# Side-chain changes at the interface of a CymR minibinder

The surface that the binder covers on CymR, a bacterial helix-turn-helix transcriptional regulator, is formed mainly by two short helical stretches and the loops leading into them. Lysine and arginine side chains surround a patch of tyrosine, leucine and proline. The binder, a 90-residue miniprotein, meets this surface chiefly through its first and fourth helices.

Target sequence: MKLTTRARYALRAMLAISKMAEGNRLVSLGEVAERAHLPKRYLEQLAVSLKNASLLQSFSGRNGGYLPSRHSRDIKIRQIIEAAIGPISIVDCVSQPEICIQSAECAYRRMYALINRKINEAMDEFTLADLAAGTIEPIEPVGASWASGSCPARPVAPSP

Starting binder: SNPYLEALYEEELMDQLNMSVELFGDTQGEKEEIANMVRAGKSADEIVAKVKALLPKDHKFSDAEIREVVEFILHELEEFKKYLEAMANQ

A model of the two together, with the target as the first chain:
């Protein structure tokens, strides 16, 4: 399973919108394009998906624009990802048990379904506010191997 | 060179093209034509010309919209390539 470019750009767009919309200021997709470093065409496509998932609200008119539908602390990262790419499924038989004739009694499918549920639970531990505030804890304790390595202490491209 | 890093680059390239199937084609053959130009280091102008040639004659894209997306993809792929090369080189 891989989070596609679409999911990564949806996260970038929502993050930019949430930061720019502080104080309930409506933001245009042109402003978001500049701030998020995304083509306006991509944002137009993403906005449809995000609106359909009730994560984004649009307002028409000359003073129109976009707002998040709710506070960033109430938006889970999984909701943004699923708006962009649909429900997470690590293998086809998790989402489509009818593909495997043994899926009801298949030990492998039961294992995969449990793993898939744990992935979803992990995504639900993070909100858009957590991402915006930079409060997500490092995988390893700070000050030991993280600080001394050539590893992810440097910025990583938002996508891979 | 590292085959794993090459596979990561190729996956990113195809993901970028899949962001807008309306521009880069619905078929693997059309996307592969664009992908080959990117792999060969063709300019944004050359790639824009190819995208326009592949589009249906009744398409709705302006030249500016096509160029914006092409230049964005080339920039993102170049930054990703630099990242992969930094990982491979010390």

All structures and outcomes here are computed, and no measured affinity supports them. Each step alters the best design so far and is compared with it.

## The charged rim and the tyrosine patch

Step 1 makes the changes D15->E/E68->R/F72->Y/E76->M. In the starting binder, D15 forms a salt bridge with target K2, E68 rests on target P39, and F72 lies against the target's Y9, L38, P39 and Y42. E76 hydrogen-bonds to target Y9 and pairs with target R12. The prediction is that these changes greatly weaken binding. No reliable pose emerges, and the changes are dropped. Removing two acids and adding an arginine may suit this basic surface poorly, although no single change can be blamed.

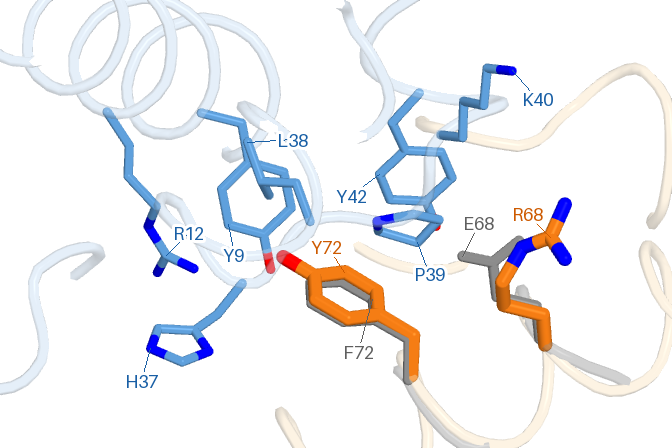
F72->Y and E68->R overlaid on the earlier pose near target Y9, L38, P39 and Y42, with old side chains gray, new ones orange and target residues blue. The close-ups each come from a single predicted structure, whose polar contacts are dashed; the text follows the consensus of the predictions, so the two can differ.

Step 2 tries E12->Q/D15->S/E65->H/F80->M. The three acids form salt bridges with the target's R8, K2 and R41 respectively, while F80 has no stable contact. This variant is flagged as probably far looser than the best design so far. It cannot be placed with confidence, plausibly because the replacements lack the negative charge those pairings need.

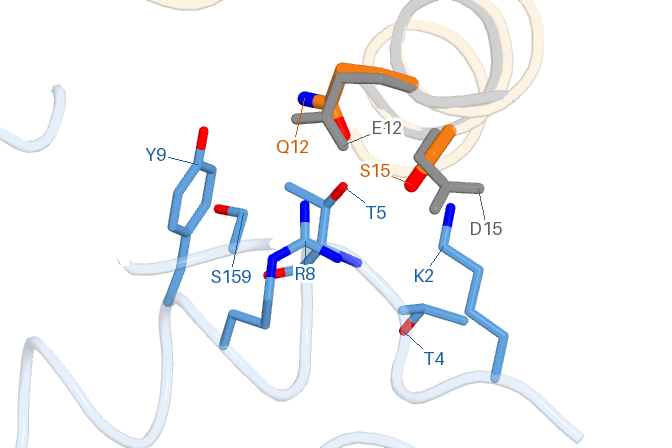
E12->Q and D15->S overlaid on the earlier pose near target K2, T5 and R8.

Step 3 changes the same phenylalanine alone, F80->N, at a position with no lasting hold on the target. Against CymR, the modelled result is an essentially unchanged binder. Asparagine makes no stable contact either, suggesting that the interface does not need this ring. The starting design is retained.

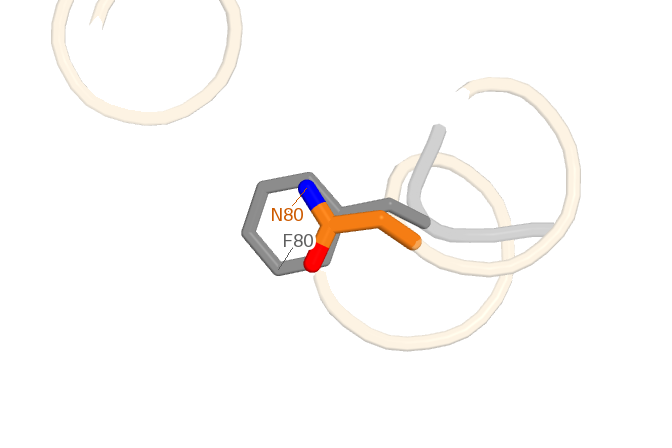
F80->N, with the old binder overlaid on the new pose and no target residue near enough to draw.

In step 4, D15->L replaces the aspartate paired with target K2. Binding is expected to weaken. The model finds no dependable pose, and D15 stays. Leucine is similar in shape but offers neither charge nor side-chain hydrogen bonds, a likely handicap among the target's lysine, arginine and threonines.

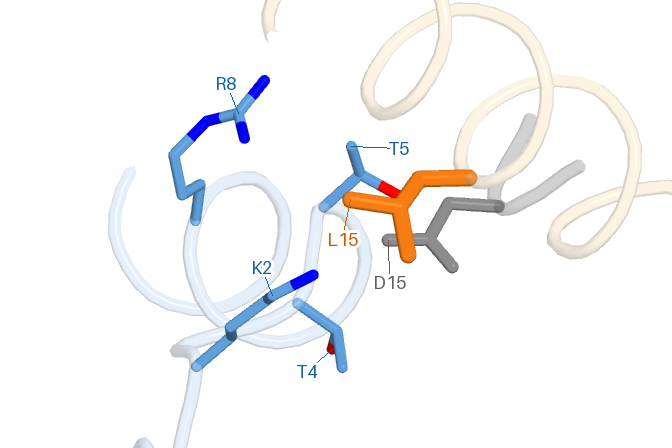
D15->L beside target K2, T4, T5 and R8.

Step 5 combines F72->H/F80->Y, altering the ring that covers the target's Y9, L38, P39 and Y42 and the ring that lacks a steady partner. The pair is predicted to bind more tightly and is carried forward. H72 still packs on target P39 and Y42 and now hydrogen-bonds to target Y9, while Y80 reaches target P155. Elsewhere, binder Q16 gains a hydrogen bond to target Y42, and binder E76 lets go of target Y9 and R12. Histidine may suit the site by combining a flat ring with a polar nitrogen, but its contribution cannot be separated from that of Y80.

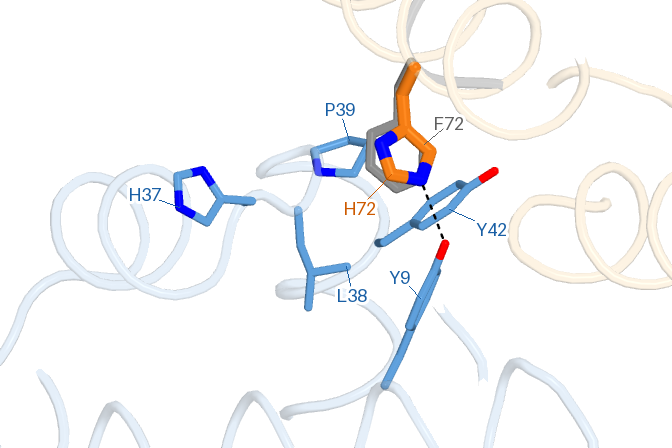
F72->H among target Y9, H37, L38, P39 and Y42.

## The first helix and the far end of the fourth

Step 6, E12->S, shortens a side chain that now hydrogen-bonds to target T5 and forms a salt bridge with target R8. In the computation, this makes for a worse binder. Serine holds neither partner, and a salt bridge from binder E76 to target R154 also disappears. The position seems to need glutamate's reach, its charge or both, and E12 is kept.

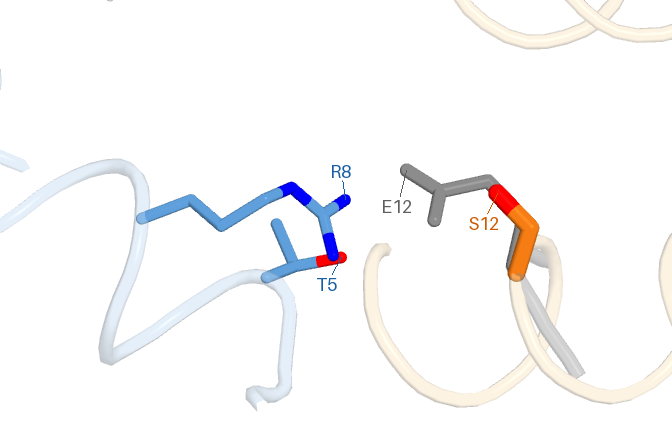
E12->S beside target T5 and R8.

Step 7, Q16->I, replaces a glutamine that hydrogen-bonds to the target's Y9 and Y42. The prediction is that this strengthens binding, and it joins the best design so far. Isoleucine only grazes target T5, Y9 and Y42, so its own contacts hardly explain the gain. However, binder D15 now packs on target T4 and pairs with target R8, and binder S20 makes a backbone hydrogen bond to target Y42. Although a few other contacts lapse, the helix may be seated better.

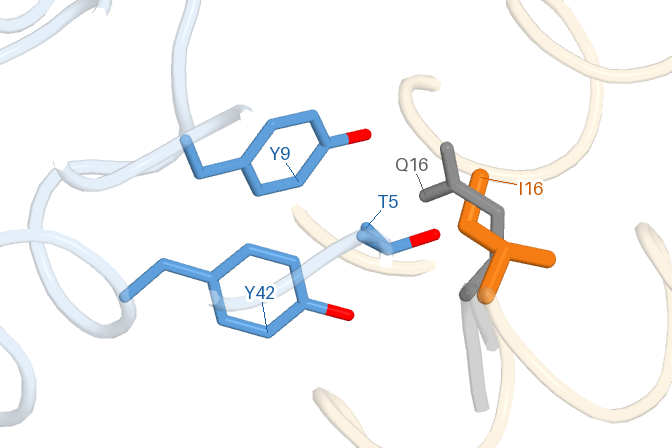
Q16->I near target T5, Y9 and Y42.

Step 8 makes K81->R, at a lysine with no persistent target contact. The variant is flagged as probably indistinguishable in affinity and is not adopted. Arginine keeps the charge and likewise finds no partner. A hydrogen bond from binder E22 to target Q45 is lost at no evident cost.

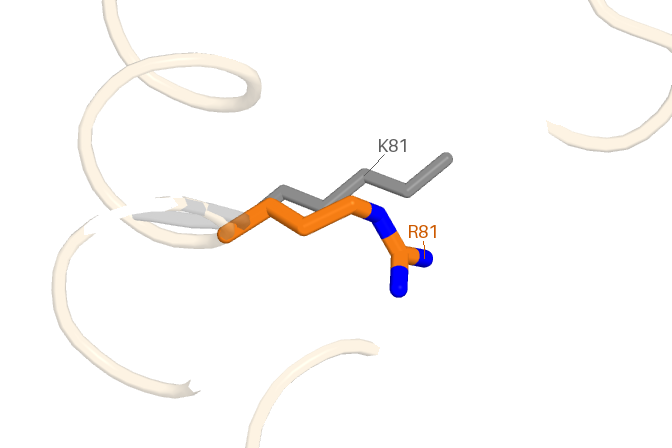
K81->R, with the old binder overlaid on the new pose and no target residue within drawing range.

## Around the target's P39, R41 and Y42

Step 9 introduces M19->N/V69->T/H72->Y/Y83->W. M19 spans the target's T5, R6, Y9, Y42 and L46, and V69 sits on target P39 and Y42. H72 hydrogen-bonds to target Y9 and packs on it and on target L38 and P39, while Y83 touches target P155. The computed outcome is a much worse binder. No convincing pose is found. Making two nonpolar side chains polar probably undermines the central packing, though the larger rings could also contribute.

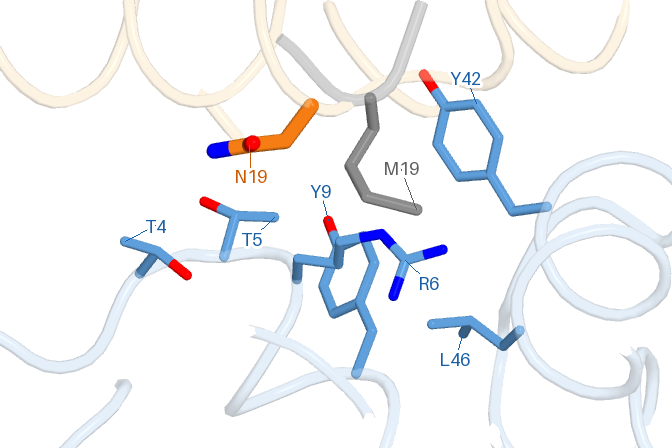
M19->N overlaid on the earlier pose among target T5, R6, Y9, Y42 and L46.

Step 10, E68->D/V69->Q, changes two neighbours that both rest on target P39, with V69 also touching target Y42. Binding is expected to weaken sharply. The variant has no trustworthy placement. Aspartate keeps the charge but has less carbon chain to lay against proline, and glutamine brings a polar amide to a nonpolar contact; either could be responsible.

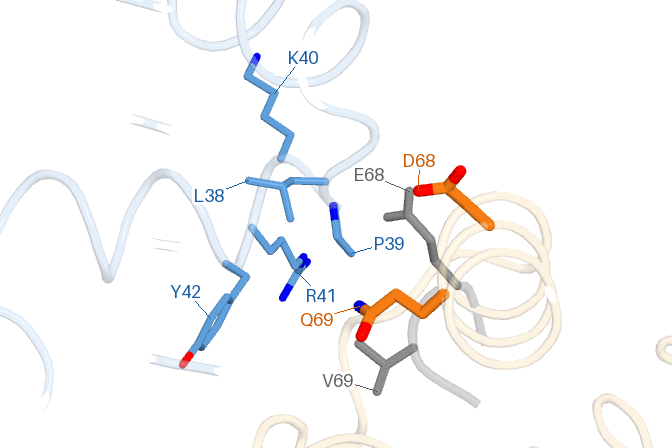
V69->Q and E68->D near target P39, R41 and Y42.

Step 11 tests L23->I/E65->A/V69->A/K82->S. L23 packs on the target's R41, Y42 and Q45, with a backbone hydrogen bond to Q45. E65 lies along target R41 and pairs with its charge, V69 covers target P39 and Y42, and K82 just brushes target A157. The variant is predicted to be far looser. Its pose is unresolved, perhaps because the alanines remove both a salt bridge and packing surface. Every substitution of V69 has come with other changes, so its individual importance remains an inference.

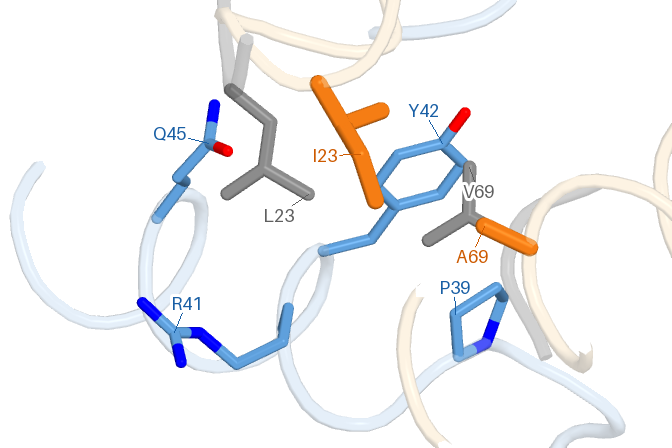
L23->I and V69->A overlaid on the earlier pose near target P39, R41, Y42 and Q45.

## The flanks of the fourth helix

In step 12, A64->D replaces an alanine that has no steady contact with CymR. The model makes this a worse binder, and A64 stays. Aspartate finds no partner either, while binder E22 and L23 lose their hydrogen bonds to target Q45. These contacts explain little, since the E22 bond also vanishes in step 8. An acid close to the binder's own E65 and E68 might disturb the helix.

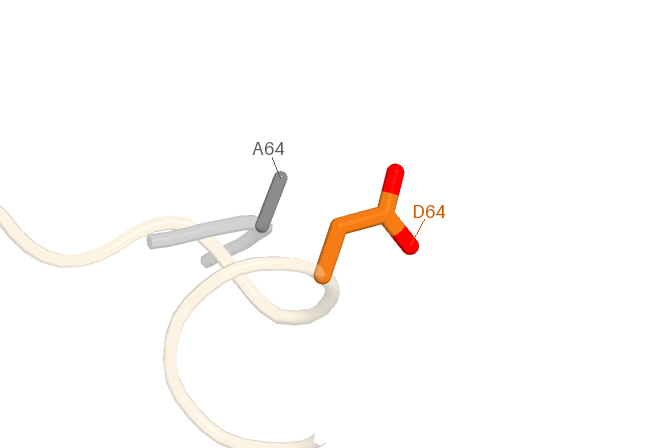
A64->D, with no target residue close enough to show.

Step 13, K82->V, removes the lysine that brushes target A157. The prediction is that binding stays about the same, and the change is not kept. Valine makes no lasting contact, and binder E22 gains some packing on target Q45. The lysine's glancing touch appears to contribute little.

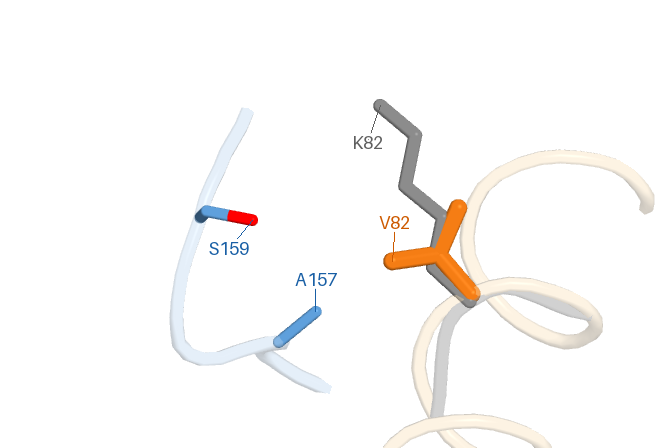
K82->V near target A157 and S159.

Step 14 tries K82->I at the same lightly touching lysine. This variant is flagged as probably no different in affinity, so K82 remains. Isoleucine also fails to engage the target, while binder E22 trades packing on target R6 and its hydrogen bond to target Q45 for packing on Q45. Both substitutions suggest that position 82 lies outside the working interface.

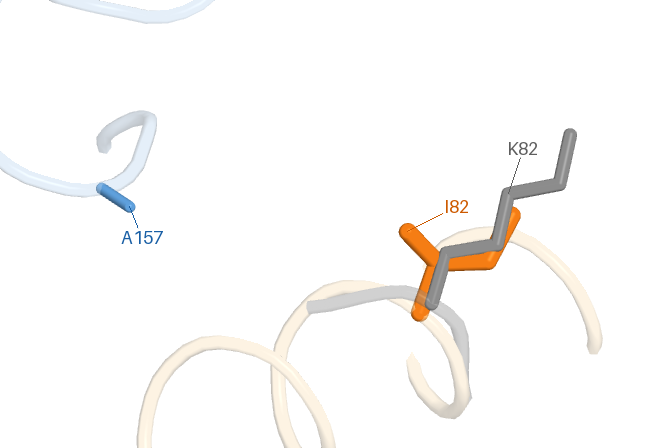
K82->I near target A157.

## Across both helices and the loops

Step 15 makes E11->A/D15->Y/L23->E/H72->W. E11 packs on target K2, and D15 packs on target T4 and T5, hydrogen-bonds to the side chain and backbone of T5, and pairs with target R8. L23 lies on the target's R41, Y42 and Q45, and H72 on its Y9, L38 and P39, with a hydrogen bond to Y9. Against CymR, the modelled result is a far worse binder. No credible pose remains. Bulky rings may crowd positions 15 and 72, and a charge may suit position 23 poorly, but these effects cannot be separated.

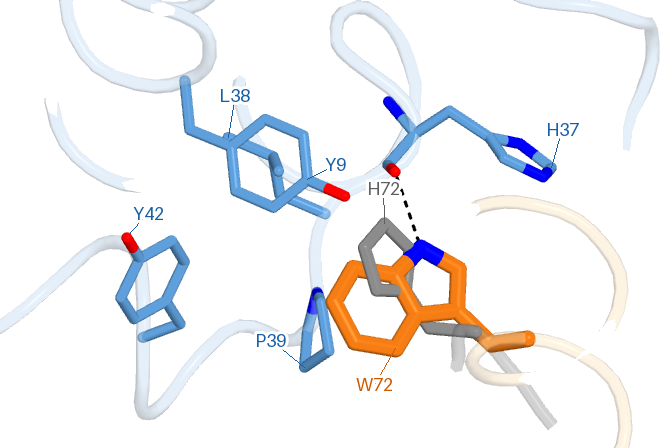
H72->W among target Y9, H37, L38, P39 and Y42.

Step 16 combines N18->D/D26->F/K60->D/K81->R. Only K60, in a loop, reaches the target, where it grazes R41. The set is expected to strengthen binding and is carried forward. D60 forms a salt bridge and a backbone hydrogen bond with target R41, while the other three new residues make no stable contact. The pose shifts: binder M19 leaves target R6 and L46 for P39, and binder E22 replaces S20 as a hydrogen-bond partner of target Y42. Swapping a like charge for an opposite one beside R41 is the most plausible cause, although K60->D is never tested alone.

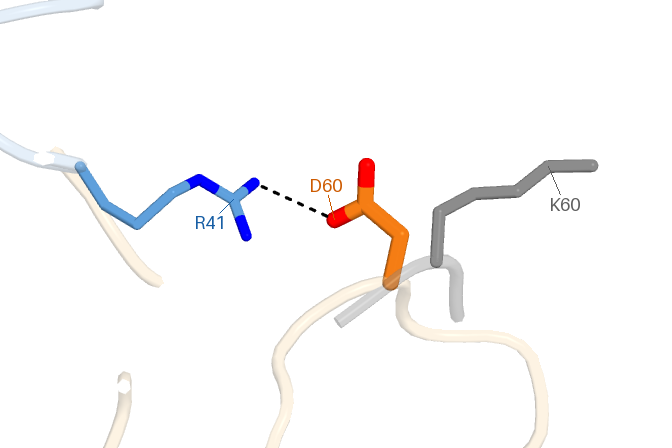
K60->D beside target R41.

## The resulting interface

The best design overall carries Q16->I/N18->D/D26->F/K60->D/F72->H/F80->Y/K81->R. It is predicted to bind far better than the start, with a confidently modelled interface.

Final binder: SNPYLEALYEEELMDILDMSVELFGFTQGEKEEIANMVRAGKSADEIVAKVKALLPKDHDFSDAEIREVVEHILHELEEYRKYLEAMANQ

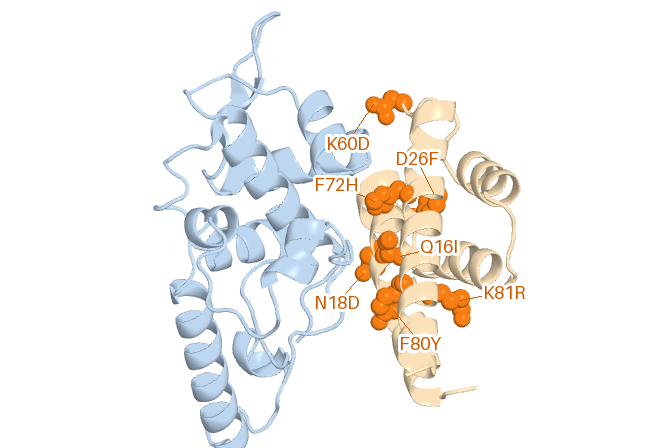
The whole final complex, with the target pale blue, the binder pale orange and side chains that differ from the start as orange spheres.

The predictions favor acidic side chains facing the target's basic rim: E11 at K2, E12 at R8 and R154, D15 at R8 and T5, E22 at R6, and D60 and E65 at R41. Single changes support E12 and D15 most directly. In the centre, they favor nonpolar packing by the binder's M19, L23 and V69 over the target's Y9, P39 and Y42, with F61 against target R41 and the carbon chain of E68 on target P39. Histidine suits position 72, where it both packs and hydrogen-bonds to target Y9, and isoleucine is preferred to glutamine at 16. Positions 80 to 82 tolerate the single changes tried.

The predictions argue against stripping charge from positions 12 and 15 or placing aspartate at 64. Less certainly, because the evidence comes from combined changes, they disfavor polar or smaller residues in the central packing and tyrosine or tryptophan at 72.